Target, an Hpt domain-containing protein from Andreprevotia: MFDPREELASIEATFVQLQQLLGMDMRGELLEAYFVTQDECLKRLAQALYAANSNEAVEAAHKLKGAAAQLGAAHMSVLCSQVEQHARAGRLDEVRRQWPPMSELAGQLGQALKR

Starting antibody Fv: VH: QVQLVESGGGLIQPGGSLRLSCAVSGFKGKKILITWVRQAPGKGLEWVSVIALKDNTYYADSVVGRFTISRDNSKNTLYLQMNSLRAEDTAVYYCASIDIGRLLSWLIAYWGQGTLVTVSS VL: DIQMTQSPSTLSASVGDRVTITCRASQSINVFLAWYQQKPGKAPKLLIYDDSTLQSGVPSRFSGSGSGTEFTLTISSLQPDDFATYYCQQALEFVYPTFGQGTKVDIK

Folding the sequences together gives this model.
């Protein structure tokens, strides 16, 4: 079980670090790009599960894993890594079991960070 | 599309100074960082310096204290001032760009043609 | 500093061969690895980013895999255009990027 507050703190630490490095606040650009990516990857993953397409599930999970890691969404990145591993092994039943906690975390991030 | 053109390379004695220029175009609507990467003859790629937004500057240990990266936004040009040059600074110097406006494209994607600096007695 | 170590330093191969180049990071870089191709007298060209995503226009015979500390570039069937030097680069720290030392792919 992930604590949403830990996830949000990790993401905030990324914004602080980037502002120190780059000399400007990149929060808006990063969040916009992240949520576009999250929404597209979750749609692709749902479609892959419906079509039983393991390769597409791998690609969608891999892309979201990278985006989450870049944002500092550590728990989302771990969930995507698990989904990617199961999809590579053809274990789509395990990918489907990971869907509810991933979808819940995605919604929590959206509620907390959009606006 | 982003285009980068280096100039200012040449032959210089050890201990001398040289200033490289990088003319940047095609970046309208993009947030980019410009970096210098060098390659000694027959050797691999070595990162040299980057200038971040608001002119924060960063340098490799091999050049810190000797090289200075700067920018003139009115001319869309970056400079690498190289002082106290050594034989081991002999290399092709590339300017290159990182597109920081996209989450998954913080990579060195666009490279100039390079300019040769030779440091020799 | 994140050190990137490539192997082999050189390899000889024939057209049609399967070629594998490895890259190891001194610490985890997650998926943030790029591969570049460089031909003599030319600037490097980005081939692969995020360890396995092909840059637009790159032939499908190129593939990348790995994560964490171990990464592989594979050319499934070597073509004449593929004789070049290949570099990996950690993209975790874009301010302090580091490159592998390169792998030269020569004609056998």
């Amino acid at each position: 079980m992930f604590d949403p507050r830990e996830e949000l703190a990790s993401i905030e630490a990324t914004f602080v670090q980037l502002q120190q490095l780059l000399g400007m606040d990149m929060r808006g650009e990063l969040l916009e790009a992240y949520f576009v990516t999250q929404d597209e990857c979750l749609k692709r993953l749902a479609q892959a599960l419906y079509a039983a397409n393991s390769n597409e599930a791998v690609e969608a999970a891999h892309k979201l894993k990278g985006a989450a890691a870049q944002l500092g969404a550590a728990h989302m990145s771990v969930l995507c890594s698990q989904v990617e591993q199961h999809a590579r092994a053809g274990r789509l039943d395990e990918v489907r079991r990971q869907w509810p906690p991933m979808s819940e975390l995605a919604g929590q991030l959206g509620q907390a960070l959009k606006r | 599309q982003v285009q980068l053109v280096e100039s200012g390379g040449g032959l210089i004695q050890p201990g001398g100074s040289l200033r490289l220029s990088c003319a940047v175009s095609g970046f309208k609507g993009k947030k980019i960082l410009i970096t210098w990467v060098r390659q000694a003859p027959g050797k691999g790629l070595e990162w040299v310096s980057v200038i971040a937004l608001k002119d924060n500057t960063y340098y490799a240990d091999s050049v810190v204290g000797r090289f200075t990266i700067s920018r003139d936004n009115s001319k869309n040009t970056l400079y690498l001032q190289m002082n106290s040059l050594r034989a081991e600074d002999t290399a092709v110097y590339y300017c290159a760009s990182i597109d920081i406006g996209r989450l998954l494209s913080w990579l060195i994607a666009y490279w100039g043609q390079g300019t040769l600096v030779t440091v020799s007695s | 500093d994140i050190q990137m170590t490539q192997s082999p330093s050189t390899l000889s191969a024939s057209v049609g061969d399967r070629v594998t180049i490895t890259c190891r990071a001194s610490q985890s870089i997650n998926v943030f690895l790029a591969w570049y191709q460089q031909k003599p007298g030319k600037a490097p060209k980005l081939l692969i980013y995020d360890d396995s995503t092909l840059q637009s226009g790159v032939p499908s015979r190129f593939s990348g895999s790995g994560s964490g500390t171990e990464f592989t570039l594979t050319i499934s069937s070597l073509q004449p255009d593929d004789f070049a030097t290949y570099y990996c680069q950690q993209a975790l720290e874009f301010v302090y990027p580091t490159f592998g030392q390169g792998t030269k792919v020569d004609i056998k």

The site was largely helical. On one side lay a hydrophobic patch of Leu18, Leu21 and Leu22, running into the Gly23–Met26 loop. Beyond it were Glu29 to Tyr34 and a helical stretch from His62 to Gln70. Antibody residues carry a VH or VL label and are numbered sequentially along each chain; unlabelled residues are the target's. All structures and binding effects described here were predicted, and none was measured.

The first variant, VH p.Asn56Asp + p.Tyr58Leu + p.Ile100Val, was predicted to be deleterious. VH Tyr58 had rested against Leu21 and hydrogen-bonded to its backbone, while VH Asn56 and VH Ile100 only grazed the target. Leucine cannot make that side-chain bond, a plausible cost, but the variant could not be docked reliably and no single replacement could be blamed.

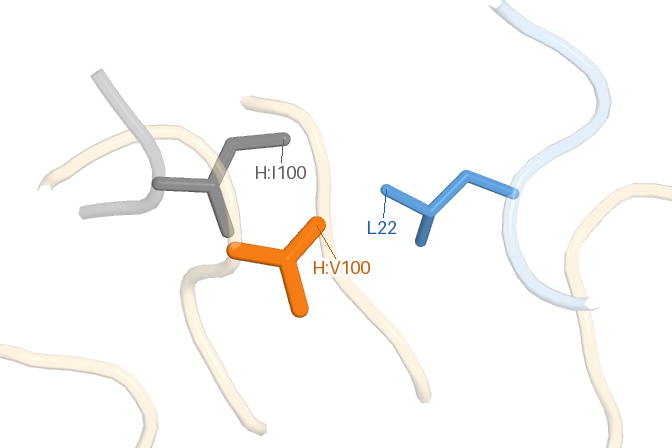
VH p.Ile100Val beside Leu22, with the old side chain in gray, the new one in orange and target residues in blue. Each close-up shows one of several predicted models, with close polar atoms joined by dashes; a bond that most other predictions lack is treated as absent in the text.

With VH p.Ala52Phe + p.Leu103Gln and VL p.Val31Asp, computed binding went down. The original side chains had met Leu22 (VH Ala52), Leu30, Tyr34, Ala67 and Gln70 (VH Leu103), and His62 (VL Val31). Adding bulk at the first position and polarity at the others may have spoiled these contacts, although the new binding mode was too uncertain to tell.

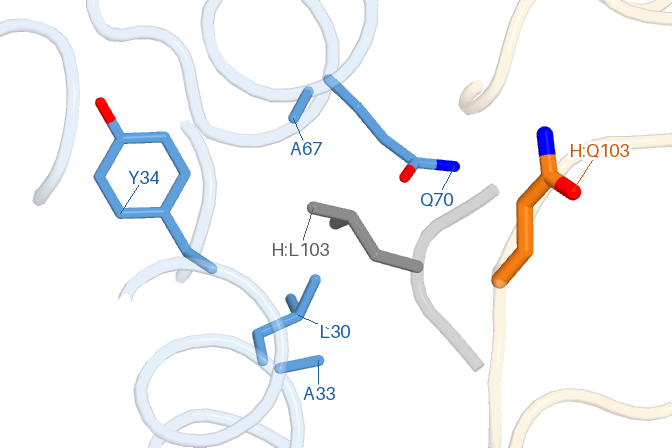
VH p.Leu103Gln, laid onto the earlier pose, with Leu30, Ala33, Tyr34, Ala67 and Gln70.

VH p.Lys31Leu + p.Leu104Tyr with VL p.Asp51Trp was disfavored by the calculation. It removed the charge that paired VH Lys31 with Glu29 and the carboxylate of VL Asp51, a hydrogen-bond partner of His62. It also enlarged VH Leu104, which had lain against Lys63 and Ala67. Again, no dependable structure emerged to separate these effects.

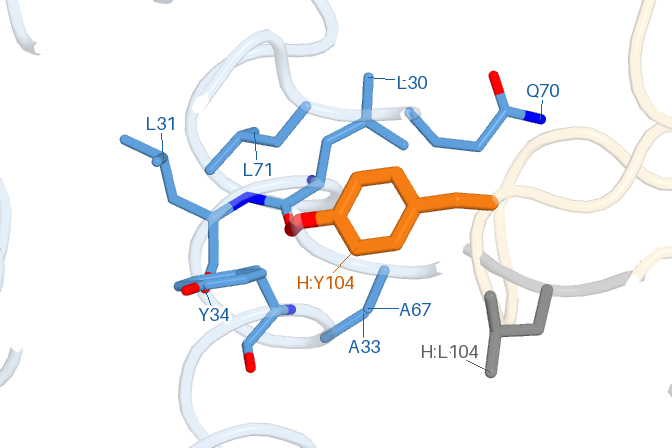
VH p.Leu104Tyr among Leu30, Ala33, Tyr34, Ala67 and Gln70.

For VH p.Arg102Lys, predicted binding was much stronger, and this became the best design so far. Neither side chain held a lasting contact with the target, but a main-chain hydrogen bond appeared between VH Leu53 and Leu22. The effect was presumably indirect, perhaps through the way CDR-H3 settled against neighbouring loops.

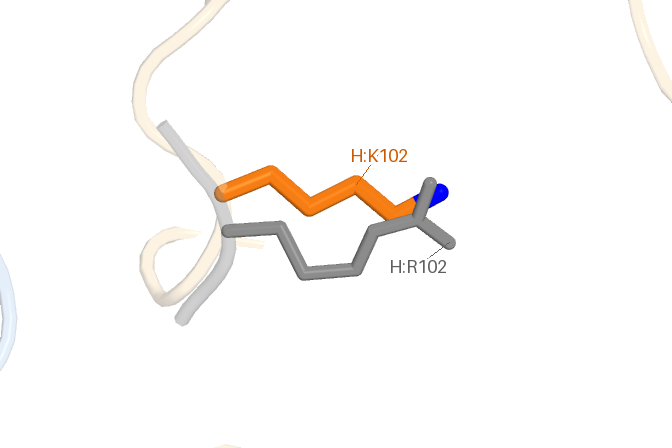
VH p.Arg102Lys, with no target residue near enough to draw.

On that background, VH p.Lys31Arg + p.Ala52Val was expected to reduce affinity sharply. The arginine kept the Glu29 salt bridge but lost Met26. The valine still met Leu22, yet VH Leu33 came away from Leu22 and VH Lys54 from Gly23. A branched side chain may have crowded this corner of CDR-H2, though the arginine could have contributed.

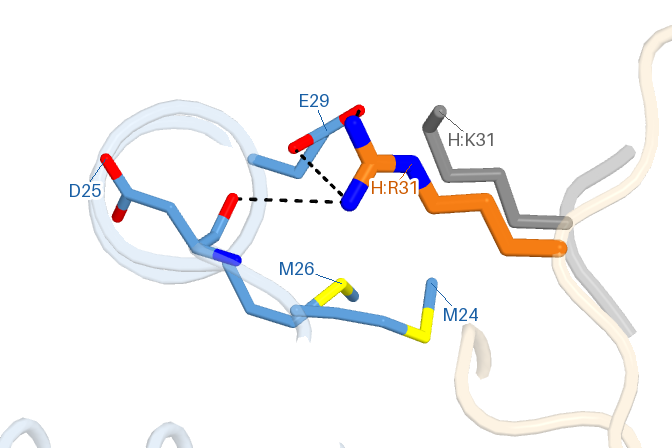
VH p.Lys31Arg near Met24, Asp25, Met26 and Glu29.

VL p.Leu92Lys gave weaker predicted binding. This CDR-L3 position had no persistent target contact before or after, and the only change was a new contact between VL Val95 and Leu21. The contacts did not explain the loss.

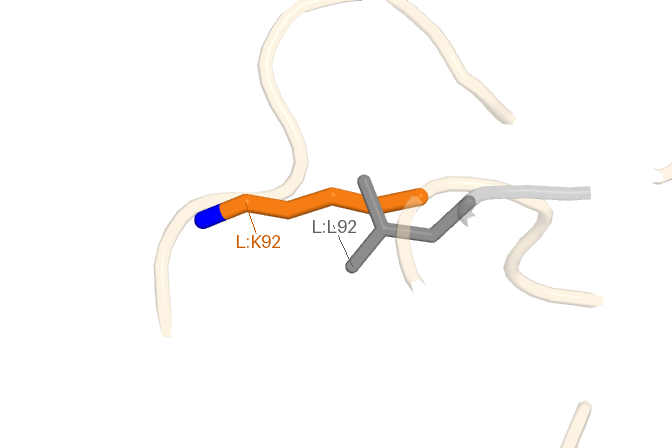
VL p.Leu92Lys, with no target residue within drawing range.

VH p.Leu53Phe + p.Ile100Leu with VL p.Phe94Trp was predicted to be beneficial and was carried forward. VH Phe53 kept the backbone bond to Leu22 and spread over Leu22, Gly23 and Met24, where leucine had lain against Met24 alone. VH Leu100 preserved the Met26 contact. VL Trp94 kept Leu21 and exchanged Leu22 for Leu18 and Gln70. Broader coverage by the two larger rings probably outweighed the contacts that VH Leu33 and VH Trp106 gave up.

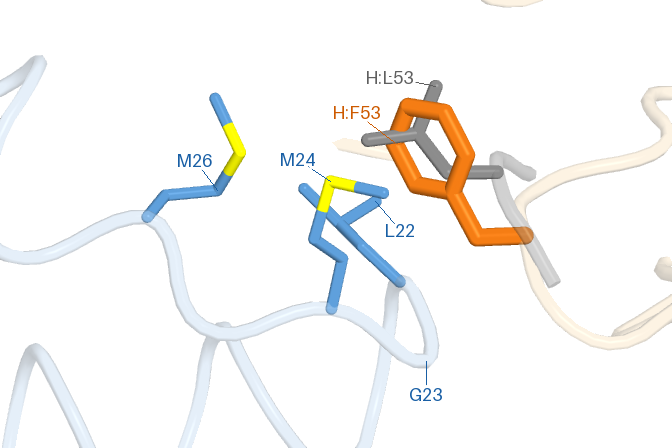
VH p.Leu53Phe with Leu22, Gly23, Met24 and Met26.

Computed binding fell with VL p.Asn30Pro + p.Ser52Gly. The proline settled against Gly66, which asparagine had only brushed, and the glycine lost the serine's faint contact with His62. The binder shifted, gaining some contacts but breaking the hydrogen bond from VL Asp51 to His62 and parting VL Phe32 from Ala69. Both replacements alter backbone flexibility, so either could have moved the light-chain loops.

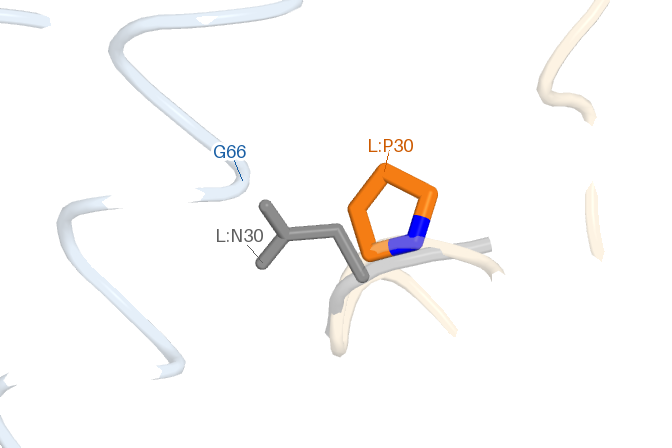
VL p.Asn30Pro beside Gly66, with the old binder laid onto the new pose.

The calculation disfavored VL p.Ser52Asn + p.Trp94Val. VL Asn52 was as marginal to His62 as the serine had been. VL Val94, however, reached only Leu21, where tryptophan had also spanned Leu18 and Gln70. Losing the broad indole was the likelier cause, even though VH Trp106 regained Leu18.

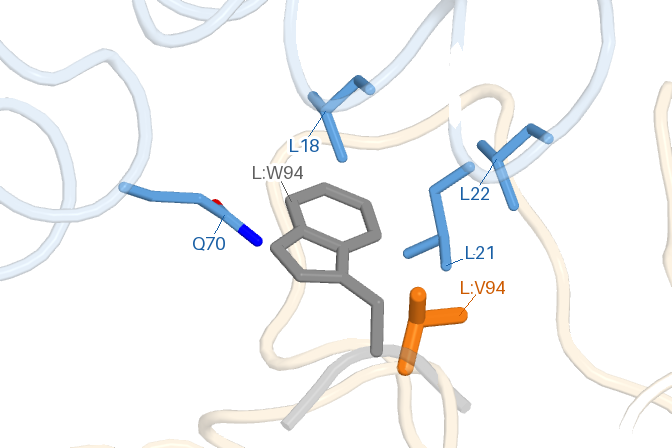
VL p.Trp94Val with Leu18, Leu21, Leu22 and Gln70.

VL p.Pro97Ile was predicted to be neutral and was not kept. Neither residue engaged the target consistently, and a restored contact between VH Trp106 and Leu18 brought no evident benefit.

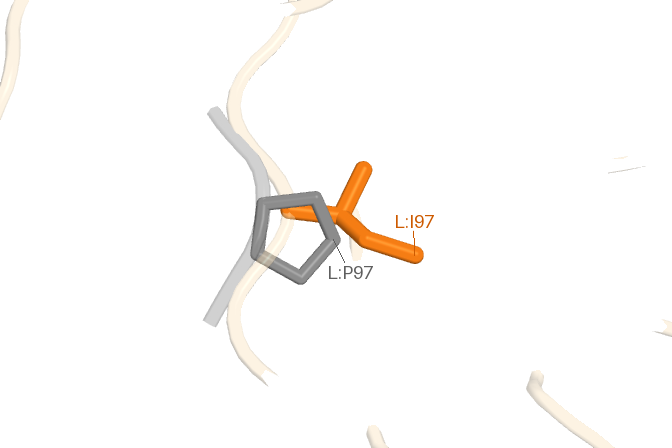
VL p.Pro97Ile, with no target residue close enough to show.

Predicted binding was far weaker for VH p.Phe53Val + p.Tyr58Phe + p.Leu100Ile. VH Val53 retained only Met24 and lost the backbone bond to Leu22. VH Phe58 still lay against Leu21 but lacked the hydroxyl to bond with its backbone, and VH Ile100 drew back from Met26. Losing both hydrogen bonds to this stretch of main chain may explain the size of the drop.

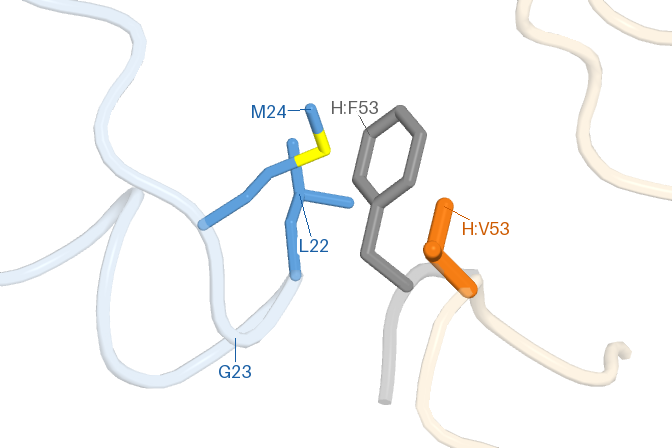
VH p.Phe53Val with Leu22, Gly23 and Met24.

VH p.Leu103Ala with VL p.Asn30Tyr was expected to enhance affinity and became the best design so far. VL Tyr30 lay across Lys65, Gly66 and Ala69, which asparagine had merely skimmed; glycine and alanine leave a flat helix face that suits an aromatic ring. VH Ala103 gave up most of the leucine's contact with Ala33 and Ala67, while neighbouring VH Leu104 picked up Ala33 and Tyr34. Either change, or both, could have supplied the gain.

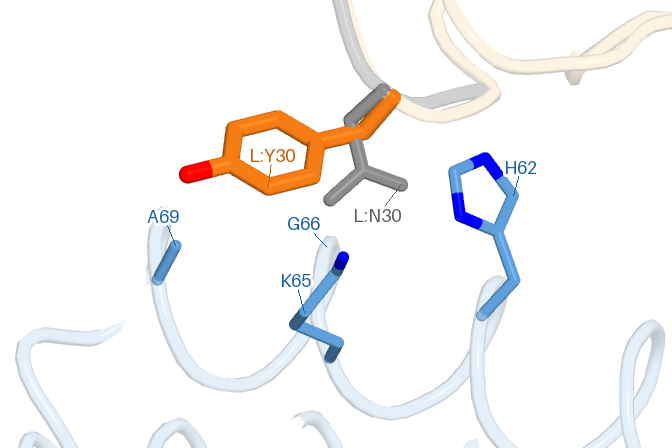
VL p.Asn30Tyr with His62, Lys65, Gly66 and Ala69, the old binder laid onto the new pose.

VH p.Lys31Ile left computed binding about the same and was set aside. Isoleucine lost the Glu29 salt bridge and the Met24 contact but still lay against Met26 and Glu29. The ion pair thus seemed dispensable, perhaps because an exposed salt bridge barely repays the cost of shedding water.

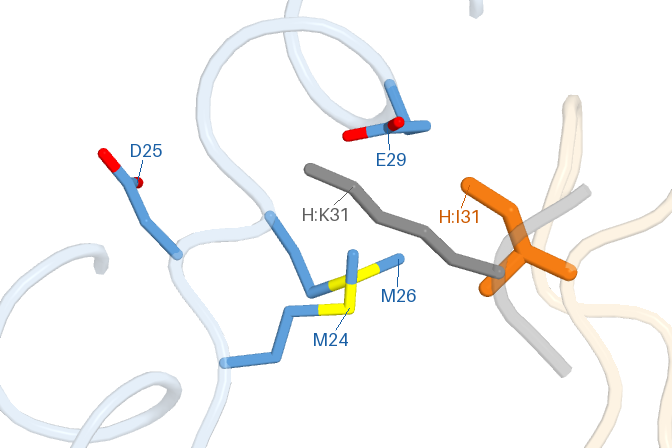
VH p.Lys31Ile near Met24, Asp25, Met26 and Glu29.

VH p.Tyr58Phe with VL p.Tyr30Asn was predicted to be strongly deleterious. The first replacement again removed the hydrogen bond to the Leu21 backbone, and the second left only glancing contact with Lys65, Gly66 and Ala69. Both variants carrying VH Phe58 fared very poorly, which suggested that the hydroxyl mattered, although it was never removed alone.

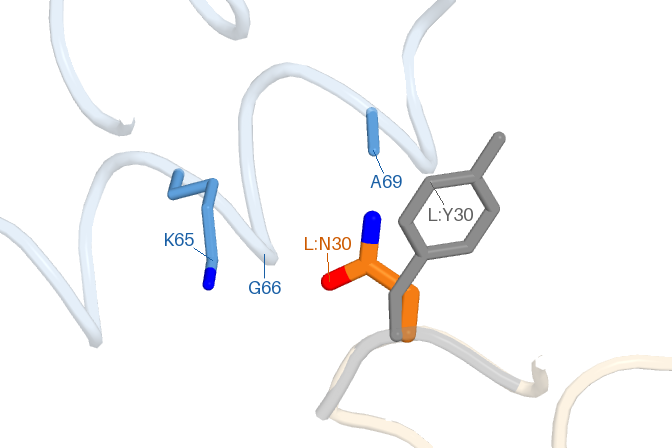
VL p.Tyr30Asn with Lys65, Gly66 and Ala69, the old binder laid onto the new pose.

With VH p.Lys30Arg + p.Gly101Ser, computed binding went up, and both replacements were retained. VH Arg30 stayed clear of the target, like the lysine, and VH Ser101 was as peripheral to Glu29 as the glycine. VH Ala103 gained Leu30, while VH Lys31 and VL Trp94 shed some contacts. Serine may have stiffened CDR-H3, but the contacts offered no clear explanation.

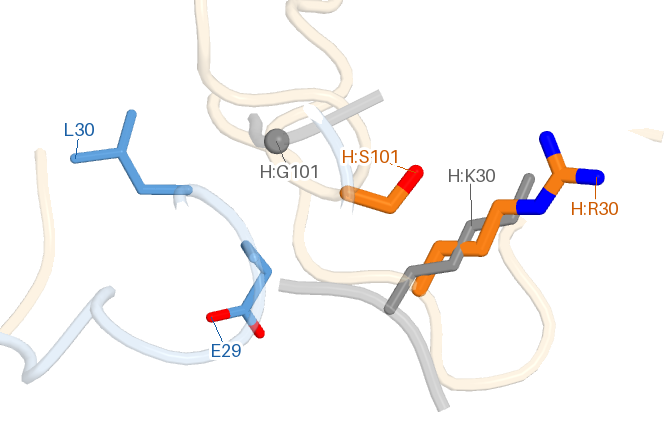
VH p.Gly101Ser and VH p.Lys30Arg, shown with Glu29 and Leu30.

VH p.Phe53Asp with VL p.Phe32Trp was predicted to be neutral and was not adopted. VH Asp53 lost the ring's contact with Leu22 but kept Gly23, Met24 and the backbone bond. VL Trp32 held Gly66 and Gln70, added Ala67 and hydrogen-bonded to the Gly66 backbone. A loss and a gain may have cancelled, or the main-chain bond at VH position 53 may have mattered more than the ring.

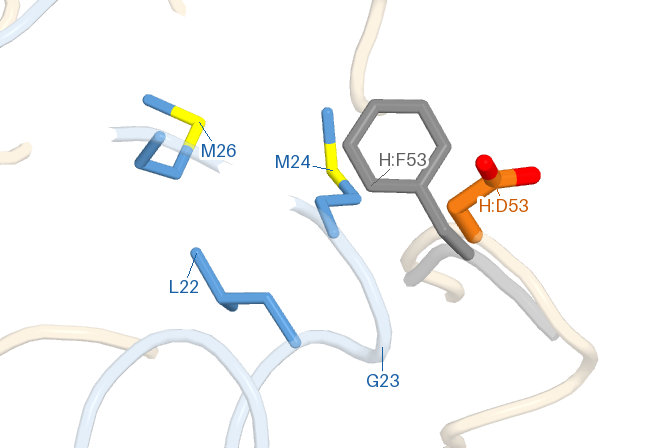
VH p.Phe53Asp with Leu22, Gly23, Met24 and Met26.

The best design overall carried VH p.Lys30Arg + p.Leu53Phe + p.Ile100Leu + p.Gly101Ser + p.Arg102Lys + p.Leu103Ala and VL p.Asn30Tyr + p.Phe94Trp. Its interface was modelled with confidence, and its predicted binding was far stronger than that of the starting Fv.

Final sequence: VH: QVQLVESGGGLIQPGGSLRLSCAVSGFKGRKILITWVRQAPGKGLEWVSVIAFKDNTYYADSVVGRFTISRDNSKNTLYLQMNSLRAEDTAVYYCASIDLSKALSWLIAYWGQGTLVTVSS VL: DIQMTQSPSTLSASVGDRVTITCRASQSIYVFLAWYQQKPGKAPKLLIYDDSTLQSGVPSRFSGSGSGTEFTLTISSLQPDDFATYYCQQALEWVYPTFGQGTKVDIK

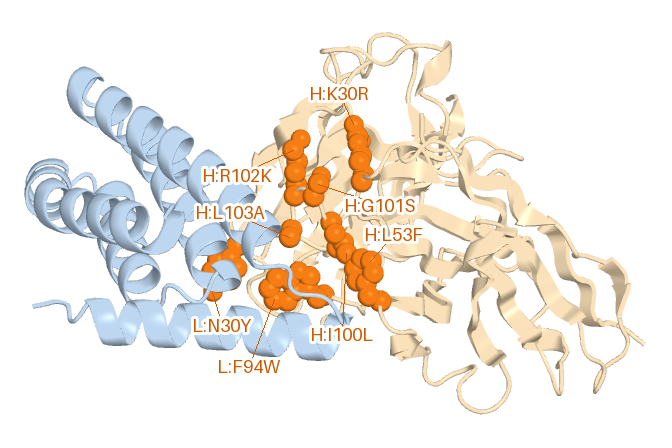
The final complex, with the target in pale blue, the binder in pale orange and side chains that differ from the start as orange spheres.

The predictions favored a binder that hydrogen-bonded to the target's main chain from Gln20 to Leu22, through VH Asn56, the hydroxyl of VH Tyr58 and the backbone of VH position 53, where phenylalanine also covered the adjoining loop. They favored broad aromatics on the helices: VL Trp94 across Leu18 and Gln70, VL Tyr30 over Lys65, Gly66 and Ala69, and phenylalanine or perhaps tryptophan at VL position 32. Between these regions, VH Leu100 met Met26 and VH Leu104 met Ala33, Tyr34 and Ala67, with alanine sufficient at VH position 103. Lysine was clearly preferred to arginine at VH position 102 despite making no steady contact, whereas the Glu29 salt bridge appeared optional.

The calculation disfavored lysine at VL position 92. It also disfavored variants that enlarged VH Ala52, removed the VH Tyr58 hydroxyl, put valine at VH position 53 or VL position 94, or took the ring from VL position 30, though each of those changes was seen only alongside others.